The binder, a nanobody, covers a mostly greasy face of its target, a winged helix-turn-helix transcriptional regulator from Micromonospora. Helical side chains form the centre of this face, with the start of the chain at one edge and several basic residues around the rim. Proteins of this family typically regulate genes by binding DNA. Every complex described here is a computed model, and each verdict on binding is read from such models, not from an experiment.

Target sequence: MTTDEKVLTLMARPRWRDEPPTAGELADRLGLPTDTVSTALQQLAADGKVRRVGEAFNGAWTWAPGKEQ

Starting nanobody sequence: QVQLQESGGGLVQPGGSLRLSCAASGRTSSSNVWSWFRQAPGKEREFVAVAGWGGDFTFYADSVQGRFTVSRDDAKNTVYLQMNSLKPEDTAVYYCAIDDGRSRPLDYLYWGQGTQVTVSS

Predicted structure:
């Protein structure tokens, strides 16, 4: 699986539905560097597959899946 | 324990359609995440589609976007993959897998045995 596919699959879990994750939270769960996941999220956003939806307590951006369907 | 059984594979002409099914036996939950993967001869297994919790989130590999549709029927413990506009490069063994929402997201605990899809004139 590519990093983008790993990120999308993790975001599909119901635990994130009401608490959109940060890149750091996704990276921790995937065992990947935060920069790697942040780059993937930016590419996925450019592709319309995810969107930035807010900020966590620490100021990091939070992300949700795109809702094109 | 959960066992997965894929069905619906076969031989089809380019441009044709197939519908794959994956039925689960044993304990499942509406919070499971279902995924489809495929593996062509001599290649690594690749992601095809995911059906997220409750069916609200679906994602597709770029190579199948717009041609394949994943759906789930939690009452029947079954996930489906509708494959339209099939191409020779879609030829592969197709696997379903369940992520039970545990903390290790890419450690799919349950995999099917696979169903062969062959797209050839």
């Amino acid at each position: 699986m590519t990093t983008d596919e790993k990120v999308l699959t993790l975001m599909a879990r119901p635990r994130w539905r009401d608490e959109p994750p940060t890149a750091g939270e996704l990276a921790d769960r995937l065992g990947l560097p935060t920069d790697t996941v942040s780059t993937a999220l930016q590419q996925l956003a450019a592709d319309g597959k995810v969107r930035r939806v807010g900020e966590a307590f620490n100021g990091a951006w939070t992300w949700a899946p795109g809702k094109e369907q | 324990q959960v066992q997965l059984q894929e069905s619906g594979g076969g031989l089809v002409q380019p441009g044709g359609s197939l519908r794959l099914s994956c039925a689960a036996s044993g304990r499942t939950s509406s919070s499971n995440v279902w995924s489809w993967f495929r593996q062509a001869p001599g290649k690594e297994r690749e992601f095809v589609a995911v059906a997220g919790w409750g069916g609200d989130f679906t994602f597709y590999a770029d190579s199948v976007q717009g041609r394949f549709t994943v759906s789930r029927d939690d009452a029947k413990n079954t996930v489906y993959l509708q494959m339209n506009s099939l191409k020779p490069e879609d030829t592969a063994v197709y696997y379903c897998a369940i992520d039970d929402g545990r903390s290790r997201p890419l450690d799919y605990l349950y995999w099917g045995q696979g169903t062969q899809v062959t797209v050839s004139s």

Numbering runs sequentially along each chain, not by an antibody scheme. In the starting model, the binder's V33, F37, F47, W53, F57, F59, P105 and L106 cover target residues that include M1, L8, L10, A12, P14, L30 and P65. Around them, the binder's D56, D62 and D99 form salt bridges with the target's R17, K49 and R13. The starting design is the first reference, and each mutant is compared with the reference of the moment.

The first mutant carries two substitutions, W53->H in CDR2 and P105->L in CDR3. W53 rests against the target's P14 and R17, and P105 against its L10, R29 and L30. For this mutant, we'd expect binding to be on par with the reference's, and the reference stays. H53 now makes a backbone hydrogen bond to R17, while L105 keeps R29 and adds a backbone hydrogen bond to R13. The binder's R104 also pairs with the target's D28. Gains and losses may simply offset each other.

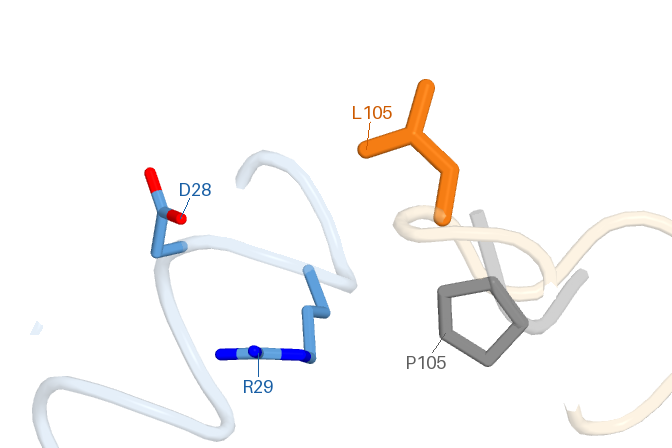
Close-up of P105->L near the target's D28 and R29, with the old side chain in gray, the new one in orange and the target's residues in blue. In every panel, a dashed line is a polar contact in that particular model; the text goes by what most predictions agree on, which may be fewer bonds.

The next mutant combines V50->M in CDR2 with D99->V in CDR3. V50 has only marginal contact with the target's A12, whereas D99 holds a salt bridge with R13. It would seem that the pair leaves predicted affinity for the target lower, and the reference stays. The model is too uncertain to assign contacts to either new residue. Valine has no charge to offer R13, which may be part of the cause, though the two substitutions are not separated.

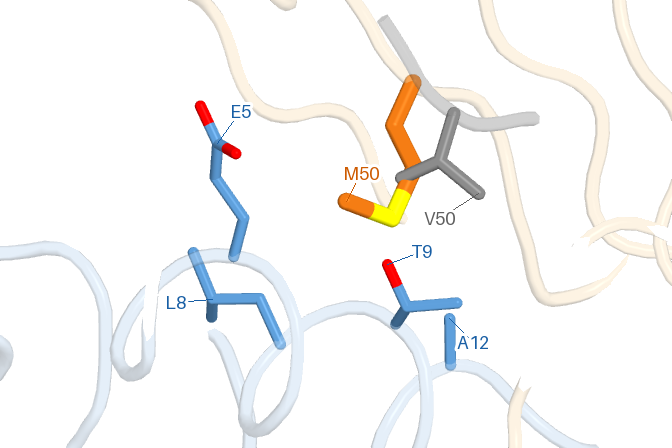
Close-up of V50->M, with the target's E5, L8, T9 and A12 drawn.

L106->H in CDR3 is a single substitution. L106 sits against the target's M1, K6 and L30. For binding to the target, L106->H is predicted to be beneficial, and this mutant becomes the reference. H106 itself keeps only K6. Elsewhere, the side chain of W53 gains hydrogen bonds to the backbone of the target's M11 and A12, which may compensate, but the contacts at position 106 do not explain the gain.

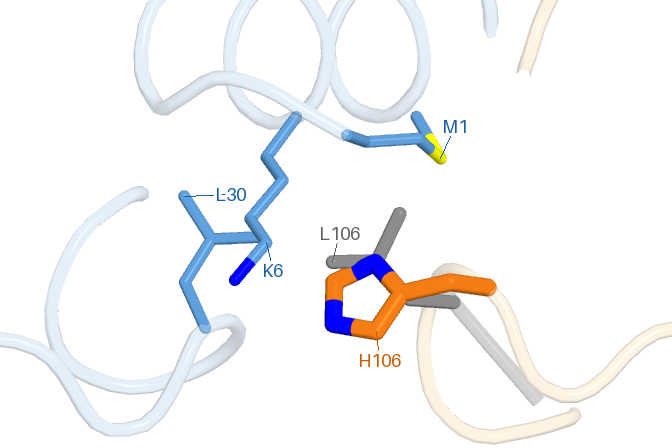
Close-up of L106->H, with the target's M1, K6 and L30 drawn.

N32->D in CDR1 now joins H106->L, which restores the starting leucine. N32 has no lasting contact with the target, and H106 touches only K6. For this mutant, we'd expect binding to be stronger than the reference's, so it takes over as the reference. D32 still makes no lasting contact, while L106 meets M1, K6, T9 and L30. A greasy side chain plausibly suits this pocket, yet histidine also improved on leucine earlier, so the share of each substitution stays open.

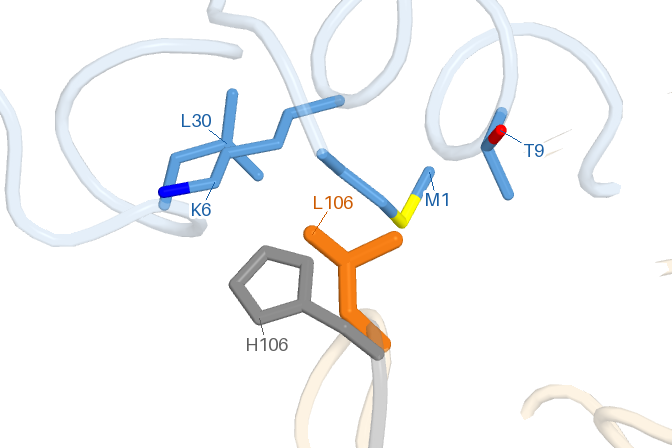
Close-up of H106->L, with the target's M1, K6, T9 and L30 drawn.

F59->W, in CDR2, is tested alone. F59 lies against the target's E5, L8 and K49. It would seem that F59->W leaves predicted affinity for the target lower, and the reference is unchanged. W59 keeps L8 and K49 but not E5, and the binder's P105 loses R29. The larger indole may fit poorly among its present neighbours.

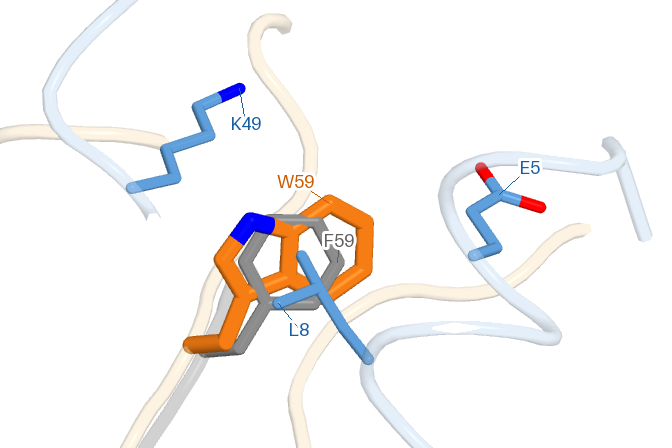
Close-up of F59->W, with the target's E5, L8 and K49 drawn.

The same F59->W returns with D99->E and Y108->F, both in CDR3. F59 contacts E5, L8 and K49 as before, D99 pairs with R13, and Y108 only grazes T9. For binding to the target, this combination is predicted to be harmful, and the reference stays. W59 keeps E5 and L8, E99 preserves the salt bridge, and F108 reaches M1 and T9. P105, however, loses L10 and R29, and L106 loses M1. Since F59->W is also unfavorable alone, it may account for much of the result.

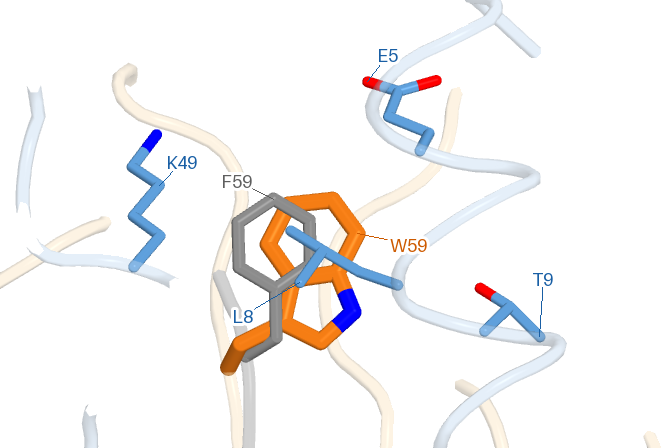
Close-up of F59->W in the mutant with D99->E and Y108->F, with the target's E5, L8, T9 and K49 drawn.

Another triple mutant joins D56->G and F59->W in CDR2 to R104->P in CDR3. D56 forms a salt bridge with the target's R17, F59 has the contacts already given, and R104 comes only marginally near R13. For this mutant, we'd expect binding to be far weaker than the reference's, which therefore stays. G56 contacts nothing lasting, W59 keeps only L8, and P104 remains marginal. W53 also loses its hydrogen bonds to M11, R13 and R17. Glycine has no side chain to pair with R17, a likely contributor, though not an isolated one.

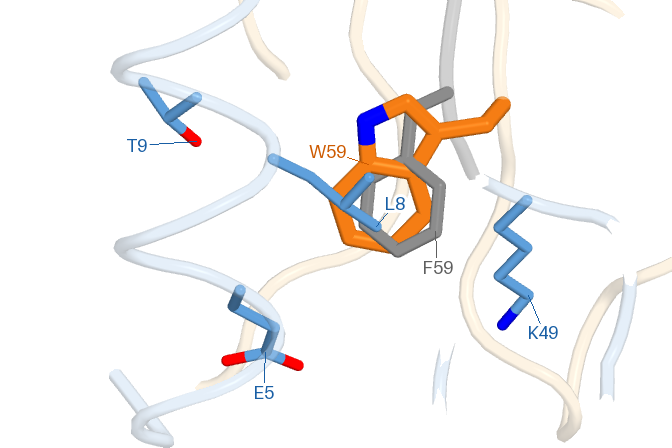
Close-up of F59->W in the mutant with D56->G and R104->P, with the target's E5, L8, T9 and K49 drawn.

R104->P is then made by itself. R104 still has only slight contact with R13. It would seem that R104->P leaves predicted affinity for the target where it was, and the reference is kept. P104 touches R13 just as slightly, so little is probably lost because little was there.

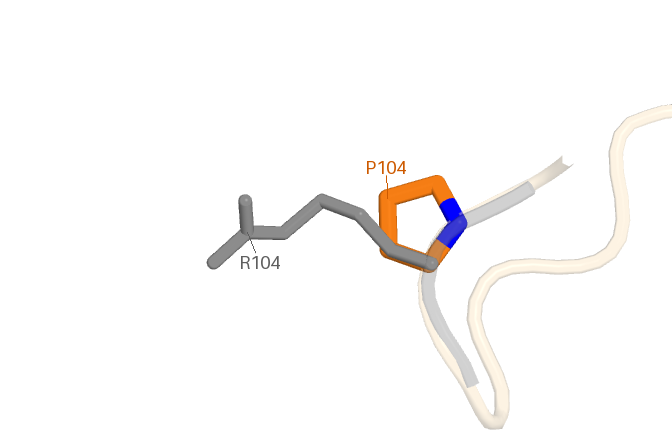
Close-up of R104->P, where no target residue is close enough to be drawn.

The next mutant combines F57->A and F59->W in CDR2 with P105->T in CDR3. F57 covers the target's L8, M11, A12 and P65, F59 meets E5, L8 and K49, and P105 touches L10, R13 and R29. For binding to the target, the combination is predicted to be beneficial, and it becomes the reference. A57 makes only slight contact, but W59 now spans L8, M11, A12, K49 and P65, and its side chain hydrogen-bonds to the backbone of K49. T105 makes a backbone hydrogen bond to R13. The small alanine probably leaves room for the tryptophan, which would fit the poorer showing of F59->W beside F57.

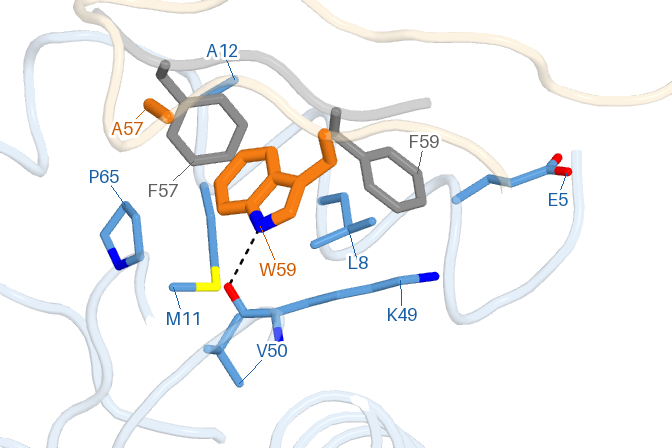
Close-up of F59->W and F57->A, with the target's E5, L8, M11, A12, K49, V50 and P65 drawn.

W53->L in CDR2 comes with G101->K and S103->R in CDR3. W53 now contacts A12, R13, P14, R17 and P65, and hydrogen-bonds to the backbone of M11 and A12. G101 lies at the margin of R13, and S103 makes a backbone hydrogen bond to R13. For this mutant, we'd expect binding to be much weaker than the reference's, which stays. L53 retains only a backbone hydrogen bond to R17, while K101 and R103 contact R13 much as before. Leucine lacks the indole's reach and polar group, a plausible source of some of the loss.

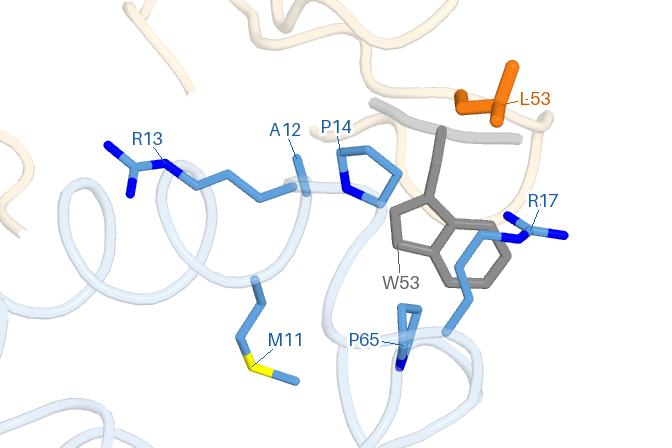
Close-up of W53->L, with the target's M11, A12, R13, P14, R17 and P65 drawn.

Three substitutions follow together: D56->E in CDR2, and Y108->F and L109->P in CDR3. D56 now leans on P65, Y108 has no lasting contact, and L109 only skims M1. It would seem that the trio leaves predicted affinity for the target higher, and this mutant becomes the reference. E56 stays at P65, F108 settles against T9, and P109 touches nothing lasting. A57 also meets A12. Phenylalanine, less polar than tyrosine, may suit the greasy surroundings better, but the three effects are not separated.

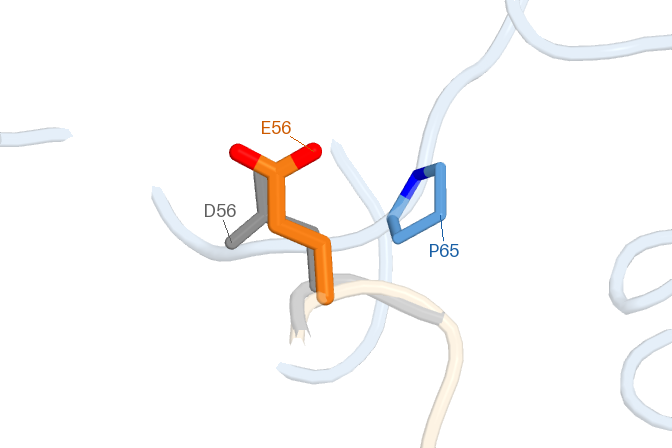
Close-up of D56->E, with the target's P65 drawn.

A57->F and W59->F, both in CDR2, bring back the two starting phenylalanines. A57 touches A12, and W59 spans L8, M11, A12, K49 and P65 with its hydrogen bond to K49. For binding to the target, this double reversal is predicted to be harmful, and the reference holds. F57 regains L8, M11, A12 and P65, but F59 reaches only E5, L8 and T9. Phenylalanine cannot replace the tryptophan's hydrogen bond, which may tip the balance.

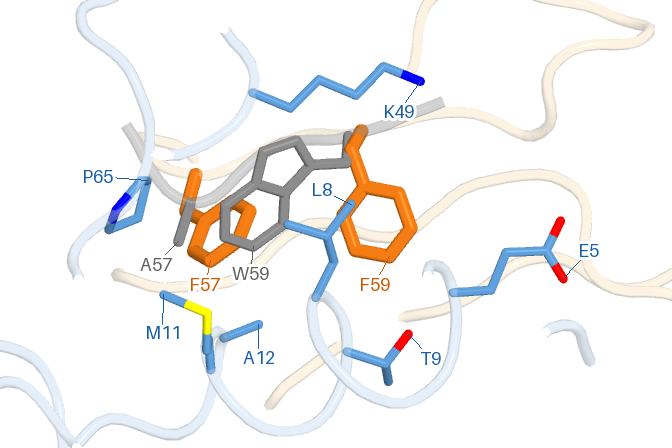
Close-up of W59->F and A57->F, with the target's E5, L8, T9, M11, A12, K49 and P65 drawn.

Next come S31->F in CDR1 and W53->Y and G54->Q in CDR2. S31 makes slight contact with P14, G54 makes slight contact with R17, and W53 has the broad contacts described above. For this mutant, we'd expect binding to be weaker than the reference's, and the reference stays. F31 covers P14, Q54 remains marginal, and E56 gains a salt bridge with R17. Y53, however, keeps only P14 and R17. The smaller ring probably covers too little, a loss the gains do not appear to repay.

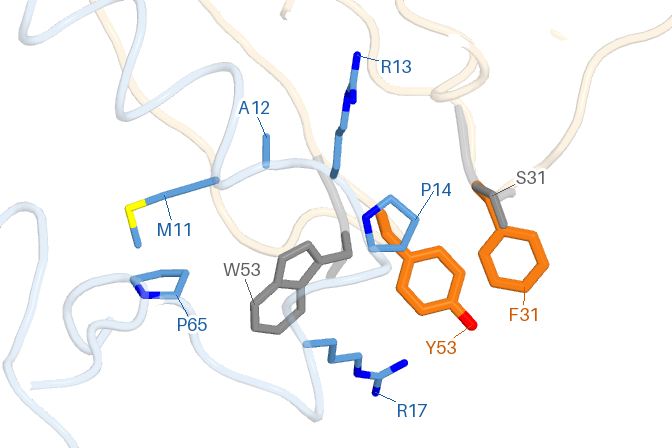
Close-up of W53->Y and S31->F, with the target's M11, A12, R13, P14, R17 and P65 drawn.

G52->F and G54->P in CDR2 are joined by L106->V in CDR3. The two glycines make slight contact with A12 and R17 respectively, and L106 contacts M1, K6, T9 and L30. It would seem that these substitutions leave predicted affinity for the target far lower, so the reference is retained. F52 covers A12 and P65, P54 contacts nothing lasting, and V106 gives up M1 and L30 for L10. W53 loses its hydrogen bonds to M11 and A12. The added bulk in CDR2 may disturb W53, though no single substitution can be blamed.

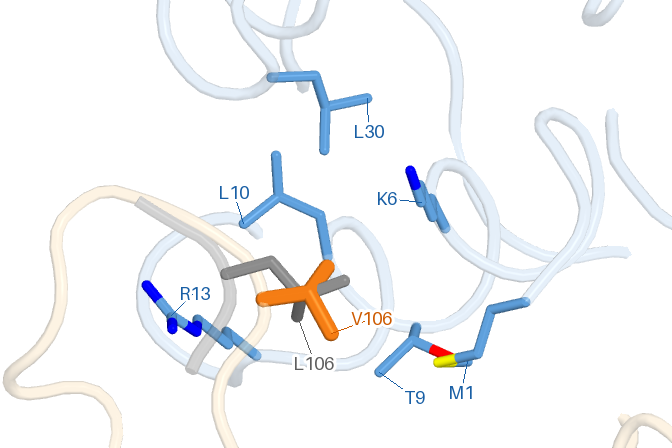
Close-up of L106->V, with the target's M1, K6, T9, L10, R13 and L30 drawn.

W53->G and A57->V in CDR2 are paired with R104->T in CDR3. W53 has its broad contacts, A57 touches A12, and R104 now forms a salt bridge with D28 and lies along R29. For binding to the target, the combination is predicted to be severely harmful, and the reference stays. G53 keeps only the backbone hydrogen bond with A12, V57 moves to P65, and T104 merely brushes R13 and R29. Removing the indole and the arginine's charge together probably strips away much of the interface.

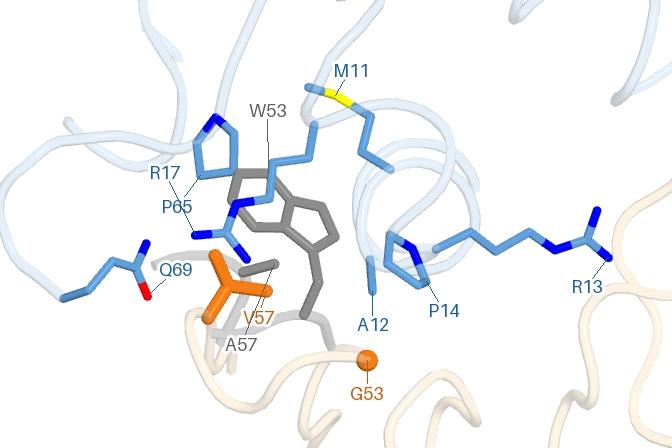
Close-up of W53->G and A57->V, with the target's M11, A12, R13, P14, R17, P65 and Q69 drawn.

G101->E and R104->K both fall in CDR3. G101 lies at the margin of R13, while R104 pairs with D28 and covers R29. For this mutant, we'd expect binding to be weaker than the reference's, which is kept. E101 gains contact with R13 and P14 and a backbone hydrogen bond to R13. K104 keeps the salt bridge but not the contact with R29. On balance, the contacts do not explain the decline.

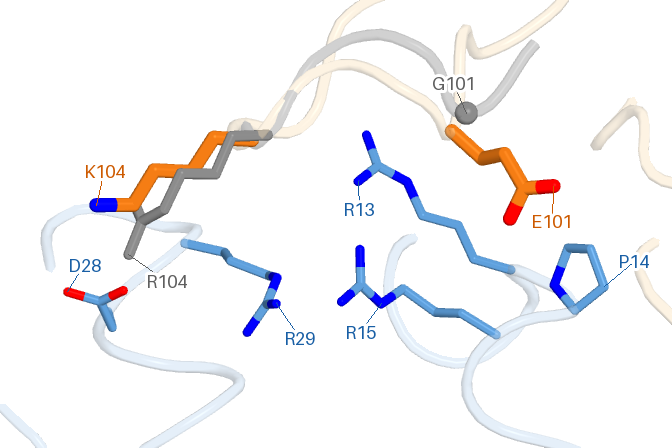
Close-up of R104->K and G101->E, with the target's R13, P14, R15, D28 and R29 drawn.

V33->L in CDR1 accompanies W59->V in CDR2. V33 rests against A12 and R13, and W59 has its wide contacts around L8 and K49. It would seem that the pair leaves predicted affinity for the target far lower, and the reference remains. L33 adds T9, but V59 keeps only L8, and W53 loses its hydrogen bonds to M11 and A12. Valine is too small to cover what tryptophan covers, which probably matters here.

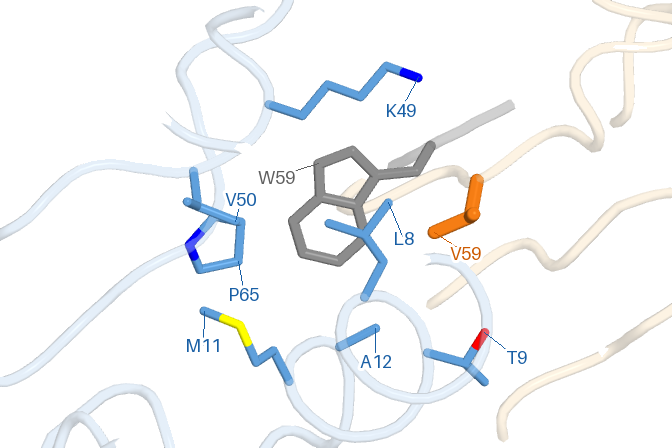
Close-up of W59->V, with the target's L8, T9, M11, A12, K49, V50 and P65 drawn.

G54->L in CDR2 is combined with L106->V and F108->W in CDR3. G54 skims R17, L106 contacts M1, K6, T9 and L30, and F108 sits against T9. For binding to the target, the combination is predicted to be harmful, and the reference stays. L54 has no lasting contact, V106 trades M1, K6 and L30 for L10 and R13, and W108 still meets T9. The shorter valine may fill the pocket less well, though its effect is not isolated.

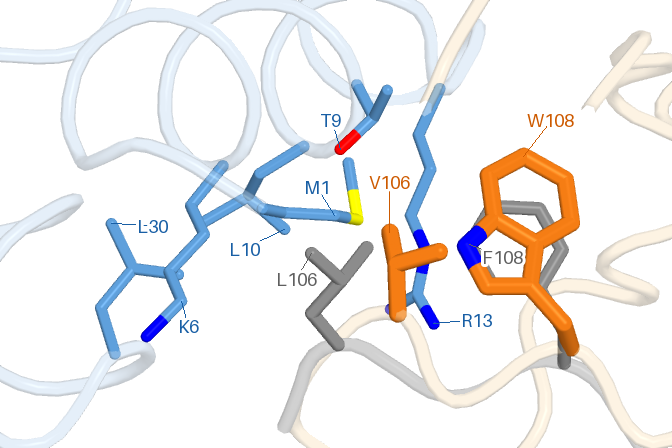
Close-up of L106->V and F108->W, with the target's M1, K6, T9, L10, R13 and L30 drawn.

The best design overall is therefore the D56->E/Y108->F/L109->P mutant, which also carries N32->D, F57->A, F59->W and P105->T from earlier references. Its binding is predicted to be far stronger than the starting design's.

Final nanobody sequence: QVQLQESGGGLVQPGGSLRLSCAASGRTSSSDVWSWFRQAPGKEREFVAVAGWGGEATWYADSVQGRFTVSRDDAKNTVYLQMNSLKPEDTAVYYCAIDDGRSRTLDFPYWGQGTQVTVSS

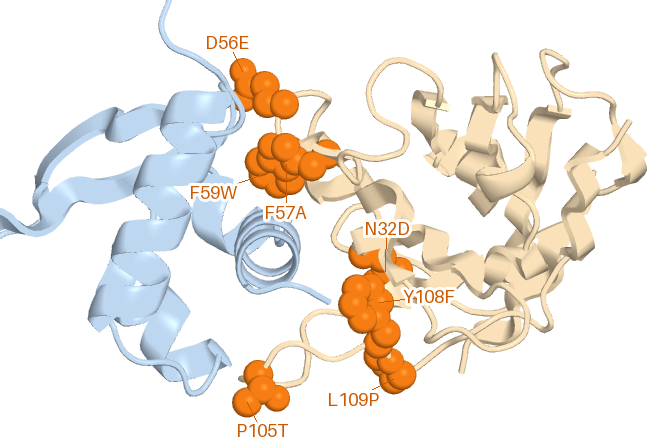
The whole final complex, with the target in pale blue, the binder in pale orange and the side chains that differ from the starting design shown as orange spheres.

What this target wants, as far as the predictions go, is a broad aromatic surface in CDR2 and a greasy contact in CDR3, framed by charges that match its basic rim. At position 53, tryptophan is favored: leucine, tyrosine and glycine all appear in weaker mutants, although histidine in the starting background costs nothing noticeable. At 59, tryptophan is favored when 57 is alanine, but not beside phenylalanine, so these two positions are best chosen together.

At 106, leucine serves well against M1, K6, T9 and L30. Valine appears only in weaker mutants, and the evidence on histidine is mixed. Position 99 calls for an acid facing R13; glutamate keeps that salt bridge, though only in a mutant that is weaker overall. D62, never varied, faces K49 in the same way. Arginine at 104 is useful once it reaches D28 and R29, but replaceable when it does not. Position 105 tolerates change, and phenylalanine at 108 is compatible with the best design, without separate proof of its value.

The predictions advise against shrinking the side chain at 53 or 59, removing the acid at 99, or adding bulk at glycines 52 and 54. They also give no support for charged residues at 101. Most of these warnings come from combined substitutions, so they are better treated as leads for single-substitution tests than as settled rules.